Side-chain substitutions in an antibody Fv modelled against a grass NB-ARC protein

The target was an NB-ARC domain-containing protein from the grass family, Poaceae, possibly a single domain of it: MERFTKEQEYALHFLVSLQQILFLNLSKLQSLPEGLQKHTNLKQLVVVSCPVVRSLPEDGLPKSLQELNVCHCGNAELKQQCEGLVGTIPKIILEL

The starting binder was an antibody Fv with these heavy and light variable domains: VH: QVQLVQSGGGVVQPGRSLKLSCLASGYTFTYFTMNWVKQRPGRGLEWIGRIRISEGRIHYNQDFKDRFTISRDKSKNTLYLQMNSLRPEDTAVYYCARQLNPHLKDWGQGTLVTVSS VL: DIQMTQSPSTLSASVGDRVTITCKASENINGNLSWYQQKPGKAPKLLIYGADDLQTGVPSRFSGSGSGTDFTLTISSLQPDDFATYYCGQFYERPFTFGQGTKVEVK

The two are predicted to dock like this:
């Protein structure tokens, strides 16, 4: 799966009780879904072994977020964006 | 150190065009979204739009979409604002700004545009 | 569009005063609010993002609070360098919008 459809993004945003989202071993995923900043209950976002995800959502991440885990993604753009969030999200895990 | 150095302003007659420039240094230009912001004299700030530099995707405030065009030259590390059919209400200082986690962290010094006959 | 309303429009204060500026959003913006400081002839400077997170290099006398529609910028003990105009801005939903500004001036 290279990217989320508009229907998939809409369905994800409708699930307002989600506390955790994991993207694992998605070798073709190019982008994270937009609108994550609207998920007021989201505590954890994990993006592991997704080598072609280039960036965080352009509209940002939810204030509720307690953990951002970005490991084995290998993208310098994504790494630099996550480094800019150090001190704003309580737990950031970067292993590239 | 991040620097955004702006140029291209001036005094022009109504109906004319101007192209503003914003030269970026001190970071990887293609890794970020850049924004344009308008400030009329003695007024607040008004968001014009943004461009994701790597892929060229643009979002406009609809109030500006018909006359203003955002573009960039990746090889010159330069962001542009093309302003057409200028009106007296376009008289303002125009800022470029680098977006980080959508907030506008780094700002250029501003470019004054005066539209007067 | 989300409207941002600041109060007061102008505030007269003395060095050492506790200064409070408020910003109200027309809709819930889930803490996606920034505060900017602007001095005459200068670009805005980011002070606070995410409603309550202090930007690197900003003095600790600045603080922010709020999470829904009502947000506050506080300067705990006003310094001479703090006389400026302050803007809030929301980055929750496009078009991004700003408050009209609050001028903090010498009493």
């Amino acid at each position: 799966m290279e990217r989320f459809t508009k229907e998939q993004e809409y369905a994800l945003h409708f699930l307002v009780s989600l506390q955790q989202i994991l993207f694992l071993n998605l070798s073709k995923l190019q982008s994270l879904p937009e609108g994550l900043q609207k998920h007021t209950n989201l505590k954890q976002l994990v993006v592991v072994s997704c080598p072609v995800v280039r960036s965080l959502p352009e509209d940002g991440l939810p204030k509720s977020l307690q953990e951002l885990n970005v490991c084995h993604c290998g993208n310098a753009e994504l790494k630099q964006q996550c480094e800019g969030l150090v001190g704003t999200i309580p737990k950031i895990i970067l292993e590239l | 150190q991040v620097q955004l150095v702006q140029s291209g302003g001036g005094v022009v007659q109504p109906g004319r065009s101007l192209k503003l420039s914003c030269l970026a240094s001190g970071y990887t230009f293609t890794y970020f979204t850049m924004n344009w912001v308008k400030q009329r004299p003695g007024r607040g700030l008004e968001w014009i739009g943004r461009i994701r530099i790597s892929e060229g995707r643009i979002h406009y405030n609809q109030d500006f979409k018909d006359r203003f065009t955002i573009s960039r030259d990746k090889s010159k590390n330069t962001l542009y604002l093309q302003m057409n059919s200028l009106r007296p209400e376009d008289t303002a200082v125009y800022y470029c700004a680098r977006q980080l986690n959508p907030h506008l962290k780094d700002w250029g010094q501003g470019t004054l545009v005066t539209v007067s006959s | 569009d989300i409207q941002m309303t600041q109060s007061p429009s102008t505030l007269s204060a003395s060095v050492g005063d506790r200064v409070t500026i408020t910003c109200k959003a027309s809709e819930n913006i889930n803490g996606n609010l920034s505060w900017y400081q602007q001095k005459p002839g200068k670009a805005p400077k980011l002070l606070i993002y995410g409603a309550d997170d202090l930007q690197t290099g900003v003095p600790s006398r600045f603080s922010g609070s709020g999470s829904g529609t009502d947000f506050t910028l506080t300067i705990s003990s006003l310094q001479p360098d703090d006389f400026a105009t302050y803007y809030c801005g929301q980055f929750y939903e496009r078009p991004f919008t700003f408050g009209q500004g609050t001028k903090v001036e010498v009493k």

All structures and outcomes described here came from computational prediction and assessment of the interface, not from experiment. Binder residues carry the prefix H: for the heavy chain or L: for the light chain, target residues carry none, and numbering is sequential along each chain. Each variant was made from, and compared with, the best design at that point, called the template.

The site combined helices and loops. In the starting model, an acidic target loop bearing Glu58 and Asp59 met H:Thr33, H:Arg50, H:Arg57, H:Gln99 and L:Arg94, while H:Arg52 reached from Glu58 to Ser55. H:Tyr31 and H:Phe32 lay against the helical surface formed by Ala76, Glu77, Gln80 and Gln81, and CDR-H3 touched Gly84, Leu85, Asp59 and Gly60. The light chain covered Gln37, Lys38, Thr40, Lys63 and Thr88.

The substitution H:R50Y gave a much lower predicted affinity. H:Arg50, in CDR-H2, had rested against Glu58 and formed salt bridges with both Glu58 and Asp59. Tyrosine is large but neutral, so it could not replace that charge pairing, which probably explains the loss. The variant could not be placed reliably on the target, leaving its own contacts unknown.

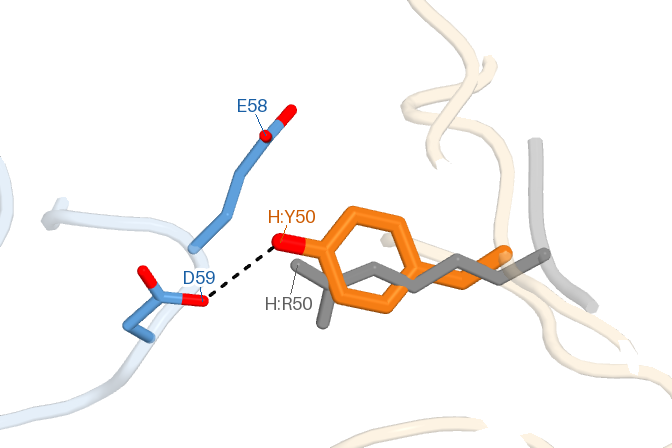
H:R50Y beside Glu58 and Asp59, with the old side chain in gray, the new one in orange and target residues in blue. The close-ups each come from a single predicted structure, whose polar contacts are dashed; the discussion ignores those that don't recur across predictions.

With H:T28S/H:R50N/L:F96E, predicted affinity was lower, and the binding orientation was uncertain. H:Thr28 had only grazed Gln80, and L:Phe96 had only grazed Asp59. Asparagine removed the positive charge at H:50, while glutamate at L:96 added a negative one where the acidic loop had been. Either could have been unfavorable, but their effects were not separated.

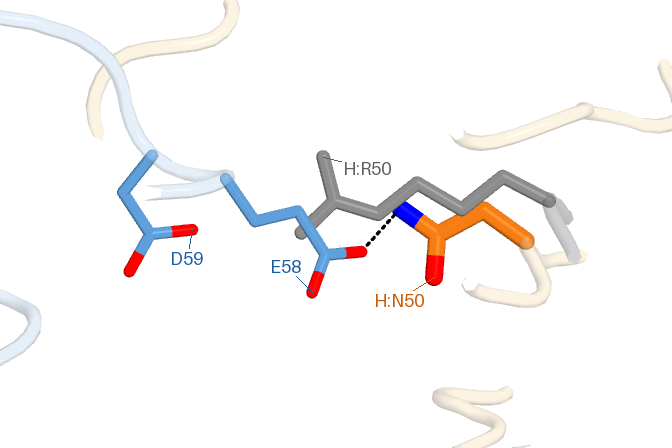
H:R50N with Glu58 and Asp59.

H:S54T left predicted affinity about the same. Serine and threonine at this CDR-H2 position both made only glancing contact with Arg54 and Glu77, so the extra methyl group apparently had little to do. A salt bridge appeared between H:Arg52 and Glu77 without a clear overall benefit, and the template was retained.

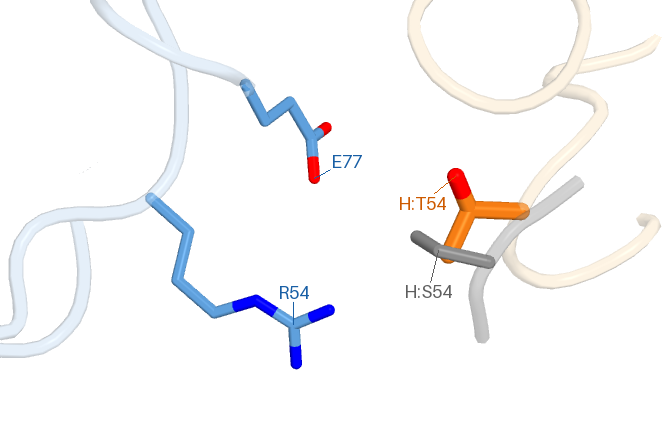
H:S54T near the target's Arg54 and Glu77.

Predicted affinity fell with H:R52T. The arginine, also in CDR-H2, had hydrogen-bonded to Ser55 and lain against Glu58. No dependable model of the new complex emerged, but threonine presumably lacked both the reach for those contacts and a charge suited to the acidic surroundings.

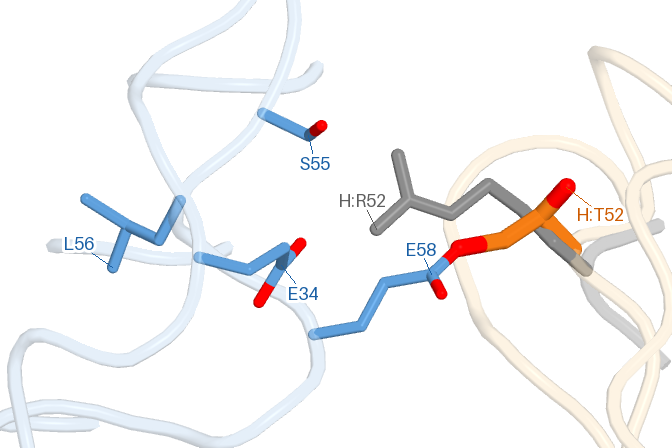
H:R52T with Glu34, Ser55, Leu56 and Glu58.

For H:Y31F, predicted affinity was essentially unchanged. Like tyrosine, phenylalanine in this CDR-H1 position lay against Ala76, Glu77 and Gln80, and its backbone still hydrogen-bonded to Gln81. The hydroxyl group therefore seemed dispensable as long as the ring remained. Elsewhere, L:Tyr92 lost its packing against Gln37. The substitution was not carried forward.

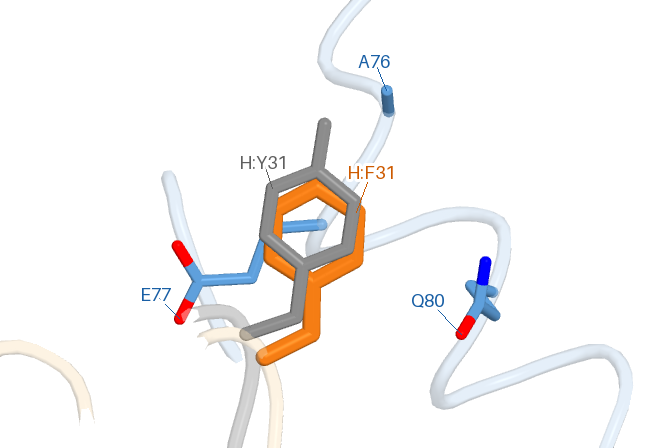
H:Y31F against Ala76, Glu77 and Gln80.

The combination H:Y31D/H:S54M/L:G50D lowered predicted affinity. It exchanged the ring at H:31 for a short acidic side chain, lengthened the peripheral H:54, and added a side chain at L:50 in CDR-L2, whose glycine backbone had hydrogen-bonded to Lys63. Repulsion between H:Asp31 and Glu77 was one possible cause, though the complex was too uncertain to show it and no single change could be blamed.

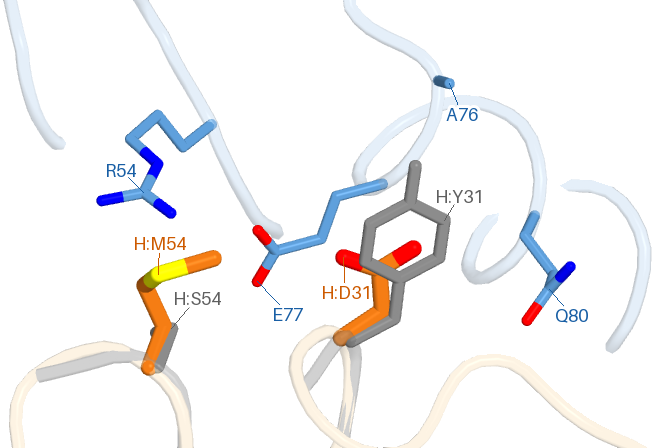
H:Y31D/H:S54M, laid onto the template's pose, with Arg54, Ala76, Glu77 and Gln80.

H:Y31R/H:R50Y/H:R57M produced a far lower predicted affinity and no trustworthy placement. Both H:Arg50 and H:Arg57 had formed salt bridges with Glu58, and both were replaced by neutral residues. Since H:R50Y had caused a large drop on its own, this result said little about methionine at H:57 or arginine in place of the ring at H:31.

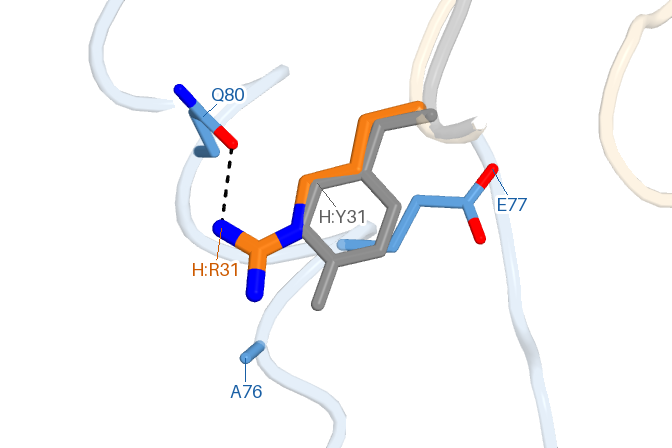
H:Y31R with Ala76, Glu77 and Gln80.

For H:Y31K/H:N101I/L:D53Q, predicted affinity was much lower. Lysine replaced the ring on the helix, isoleucine replaced the CDR-H3 asparagine that had touched Leu85, and glutamine removed the charge with which L:Asp53 had paired with Lys63. Isoleucine might seem a natural partner for leucine, but it also branches near the backbone and has no side-chain hydrogen-bonding groups. Without a reliable structure, the loss could not be apportioned.

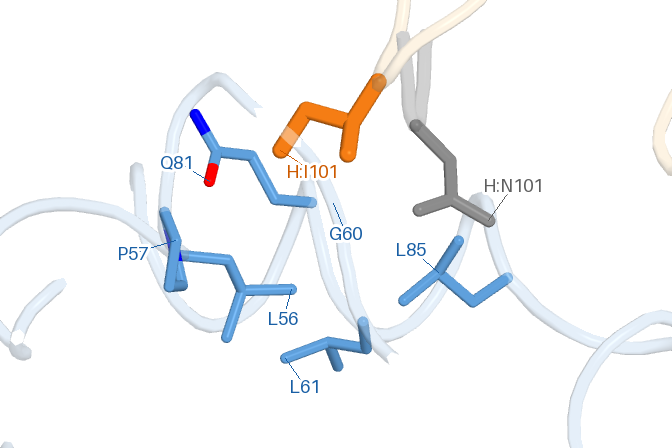
H:N101I among Leu56, Pro57, Gly60, Leu61, Gln81 and Leu85.

H:T33I made little difference to predicted affinity. The CDR-H1 threonine had both touched Glu58 and hydrogen-bonded to it, whereas isoleucine kept only the packing. That hydrogen bond was apparently expendable, perhaps because nearby arginines already served the carboxylate. The template kept its threonine.

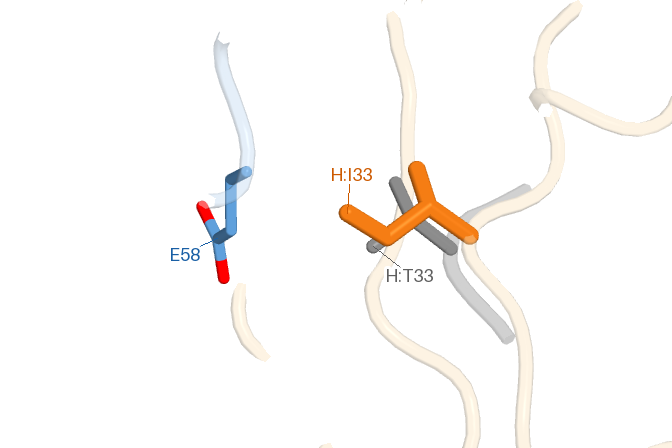
H:T33I beside Glu58.

Predicted affinity dropped sharply with H:Y31F/H:F32M/H:Q99K, whose position on the target was unresolved. H:Phe32 had lain against Gln80, and H:Gln99 in CDR-H3 had hydrogen-bonded to the backbone of Glu58. Because H:Y31F alone was tolerated, suspicion fell on the loss of the neighboring ring, the exchange of an amide for a longer charged group, or both. Adding positive charge near the acidic loop was evidently no guarantee of improvement.

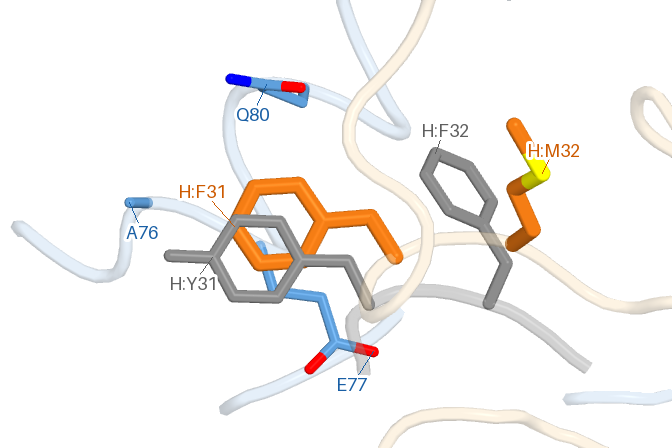
H:Y31F/H:F32M with Ala76, Glu77 and Gln80.

H:R52Y reduced predicted affinity. Tyrosine offered bulk and a hydroxyl group in place of the arginine that had spanned Ser55 and Glu58, but no convincing arrangement was found for the complex. With both a small and a large neutral residue faring poorly here, the position seemed to call for arginine's charge or flexible reach.

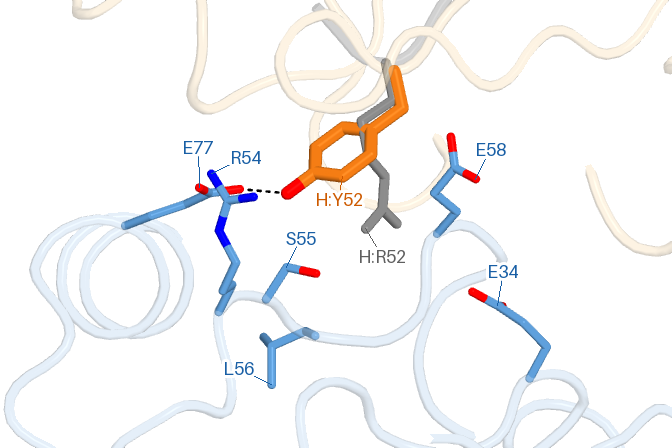
H:R52Y with Glu34, Arg54, Ser55, Leu56, Glu58 and Glu77.

With L:Y49Q, predicted affinity was much higher. This framework position, just before CDR-L2, lay against Thr88 whether it held tyrosine or glutamine, so the contacts did not explain the gain. A slimmer, flexible side chain may have let the surfaces settle together more easily, but that remained conjecture. This variant became the template.

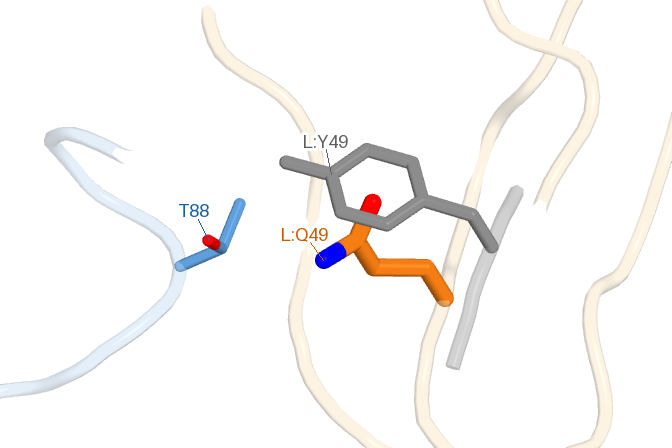
L:Y49Q beside Thr88.

H:Y27N/H:Y31S/H:P102G had a lower predicted affinity than the new template. H:27 lost its faint contact with Gln80, and H:Ser31 kept Glu77 and the backbone hydrogen bond to Gln81 but no longer reached Ala76 or Gln80. H:Thr28 lost its backbone hydrogen bond to Gln80, and H:Phe32 came away from Gln80 and Gln81.

There were gains as well. In CDR-H3, H:Gly102 traded the proline's contact with Asp59 for a backbone-to-backbone hydrogen bond with Glu58, and H:Leu100 met Gln81. H:Arg52 and H:Arg57 formed salt bridges with Glu34. These apparently failed to offset the looser fit of CDR-H1 on the helix, although no substitution was tested separately.

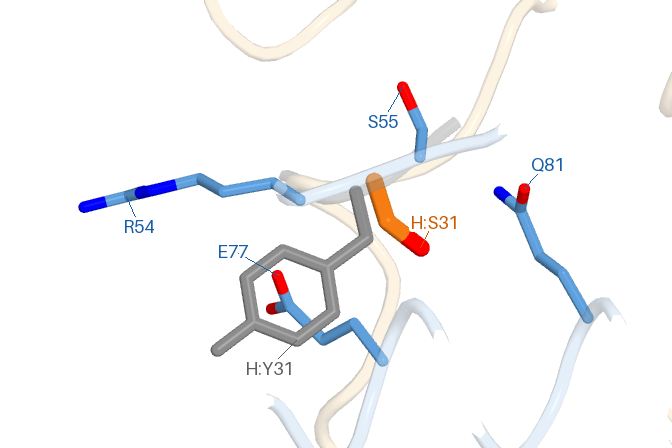
H:Y31S with the target's Arg54, Ser55, Glu77 and Gln81, the old binder laid onto the new pose.

H:P102Q/H:H103D/L:D53N raised predicted affinity. Where proline had rested on Asp59, H:Gln102 hydrogen-bonded to the backbone of Leu61. L:Asp53, which in this template only brushed Gly87 and Thr88, became an asparagine bonded to the backbone of Gly87. Neither histidine nor aspartate at H:103 made a consistent target contact. Side-chain amides can donate hydrogen bonds to exposed loop carbonyls, which may explain the improvement, but the credit belonged to the set. All three were carried forward.

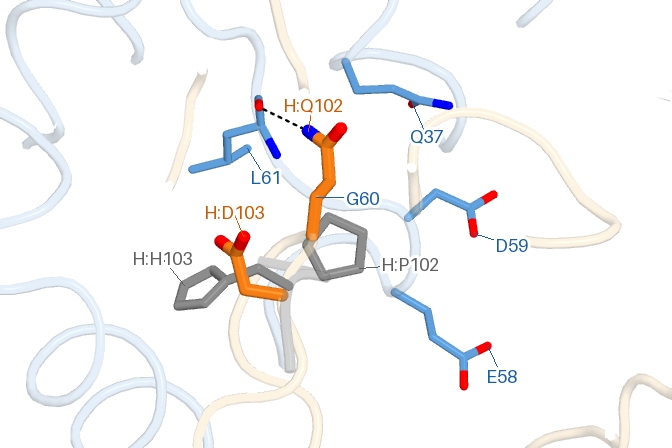
H:P102Q/H:H103D with Gln37, Glu58, Asp59, Gly60 and Leu61.

Predicted affinity rose with L:G50P. The glycine's backbone hydrogen bond to Lys63 gave way to a marginal contact, and L:Asp52 lost its salt bridge to that lysine. H:Asp103 paired with Lys63 instead, while L:Asn32 in CDR-L1 gained hydrogen bonds to the backbones of Gln37 and Lys63. Proline restricts backbone conformation, so it probably acted indirectly, shaping CDR-L2 in a way that favored this rearrangement. It was incorporated into the template.

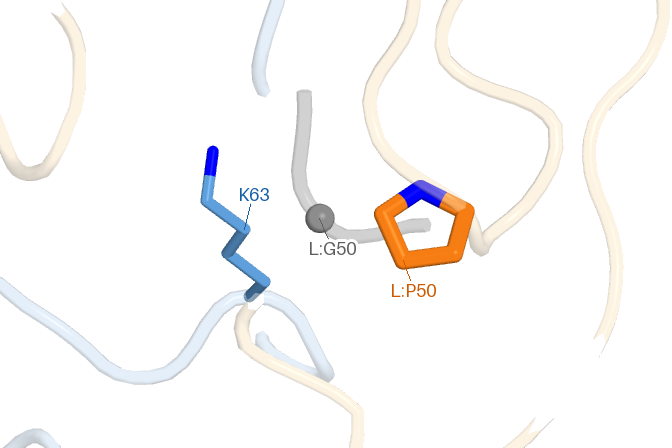
L:G50P beside Lys63, the old binder laid onto the new pose.

The variant H:Q102I/L:N32E/L:N53Q showed a lower predicted affinity. H:Ile102 lay against Asp59 and Gly60, giving up the glutamine's bond to Leu61 and its contact with Gln37. L:Glu32 kept the interactions with Lys63 but lost the bond to Gln37, from which L:Tyr92 also disengaged. L:Gln53 touched Pro90 in place of the asparagine's hydrogen bond, which in this template went to the backbone of Thr88.

H:Asn101 gained contact with Gly60, and the backbone of L:Leu33 bonded to Lys63, but these did not compensate. The pattern suggested that the amide bonds to the target backbone and the hold on Gln37 mattered, without showing which mattered most.

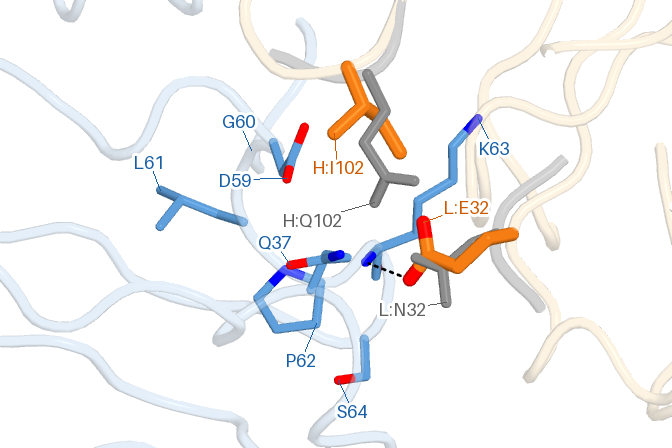
L:N32E/H:Q102I with Gln37, Asp59, Gly60, Leu61, Pro62 and Lys63.

H:Y31D by itself gave a much lower predicted affinity. Aspartate kept the backbone hydrogen bond to Gln81, but lost the ring's contacts with Ala76 and Gln80 and brought its negative charge close to Glu77. L:Asn32 also lost its bond to Gln37. Since phenylalanine had been tolerated here, the likely causes were lost aromatic packing and repulsion between like charges.

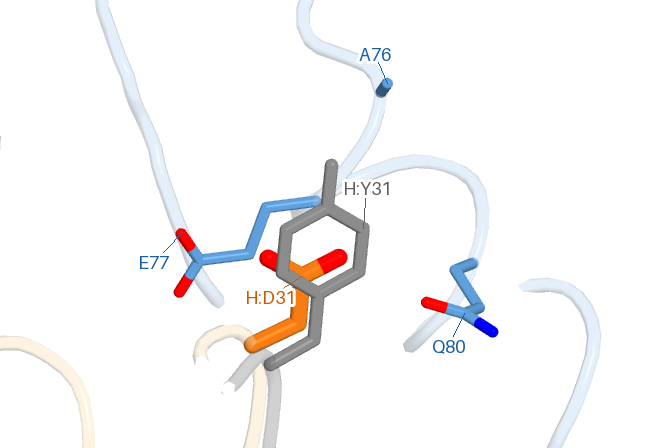
H:Y31D with Ala76, Glu77 and Gln80.

The best design overall carried H:P102Q/H:H103D/L:Y49Q/L:G50P/L:D53N. Its interface was modelled with confidence, and its predicted affinity was much higher than that of the starting Fv.

Its sequences were: VH: QVQLVQSGGGVVQPGRSLKLSCLASGYTFTYFTMNWVKQRPGRGLEWIGRIRISEGRIHYNQDFKDRFTISRDKSKNTLYLQMNSLRPEDTAVYYCARQLNQDLKDWGQGTLVTVSS VL: DIQMTQSPSTLSASVGDRVTITCKASENINGNLSWYQQKPGKAPKLLIQPADNLQTGVPSRFSGSGSGTDFTLTISSLQPDDFATYYCGQFYERPFTFGQGTKVEVK

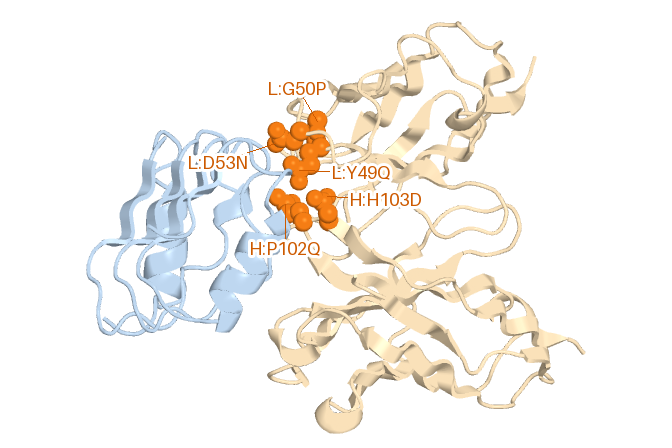
The final complex, with the target in pale blue, the binder in pale orange and the side chains that differ from the start as orange spheres.

The predictions favored a binder that met the acidic loop at Glu58 and Asp59 with arginines. The evidence was direct for H:Arg50 and for H:Arg52, which also paired with Glu77 in the final model, while H:Arg57 and L:Arg94 made salt bridges that were never tested alone. On the helix from Ala76 to Gln81, the models favored tyrosine or phenylalanine at H:31, alongside H:Phe32. Conservative or similarly branched replacements were tolerated at H:54 and H:33.

Along the exposed backbone of Gln37, Leu61, Lys63 and Thr88, the favored side chains were neutral amides, supplied by L:Asn32, H:Asn101, H:Gln102 and L:Asn53, though these were changed only in groups. The lysines Lys63 and Lys38 found acidic partners in H:Asp103 and L:Glu93. Glutamine at L:49 and proline at L:50 each improved predicted affinity, probably through fit rather than direct bonding. The predictions argued against neutral replacements for H:Arg50 or H:Arg52, an acidic residue at H:31 facing Glu77, and combinations that traded hydrogen bonds to the target backbone for packing alone.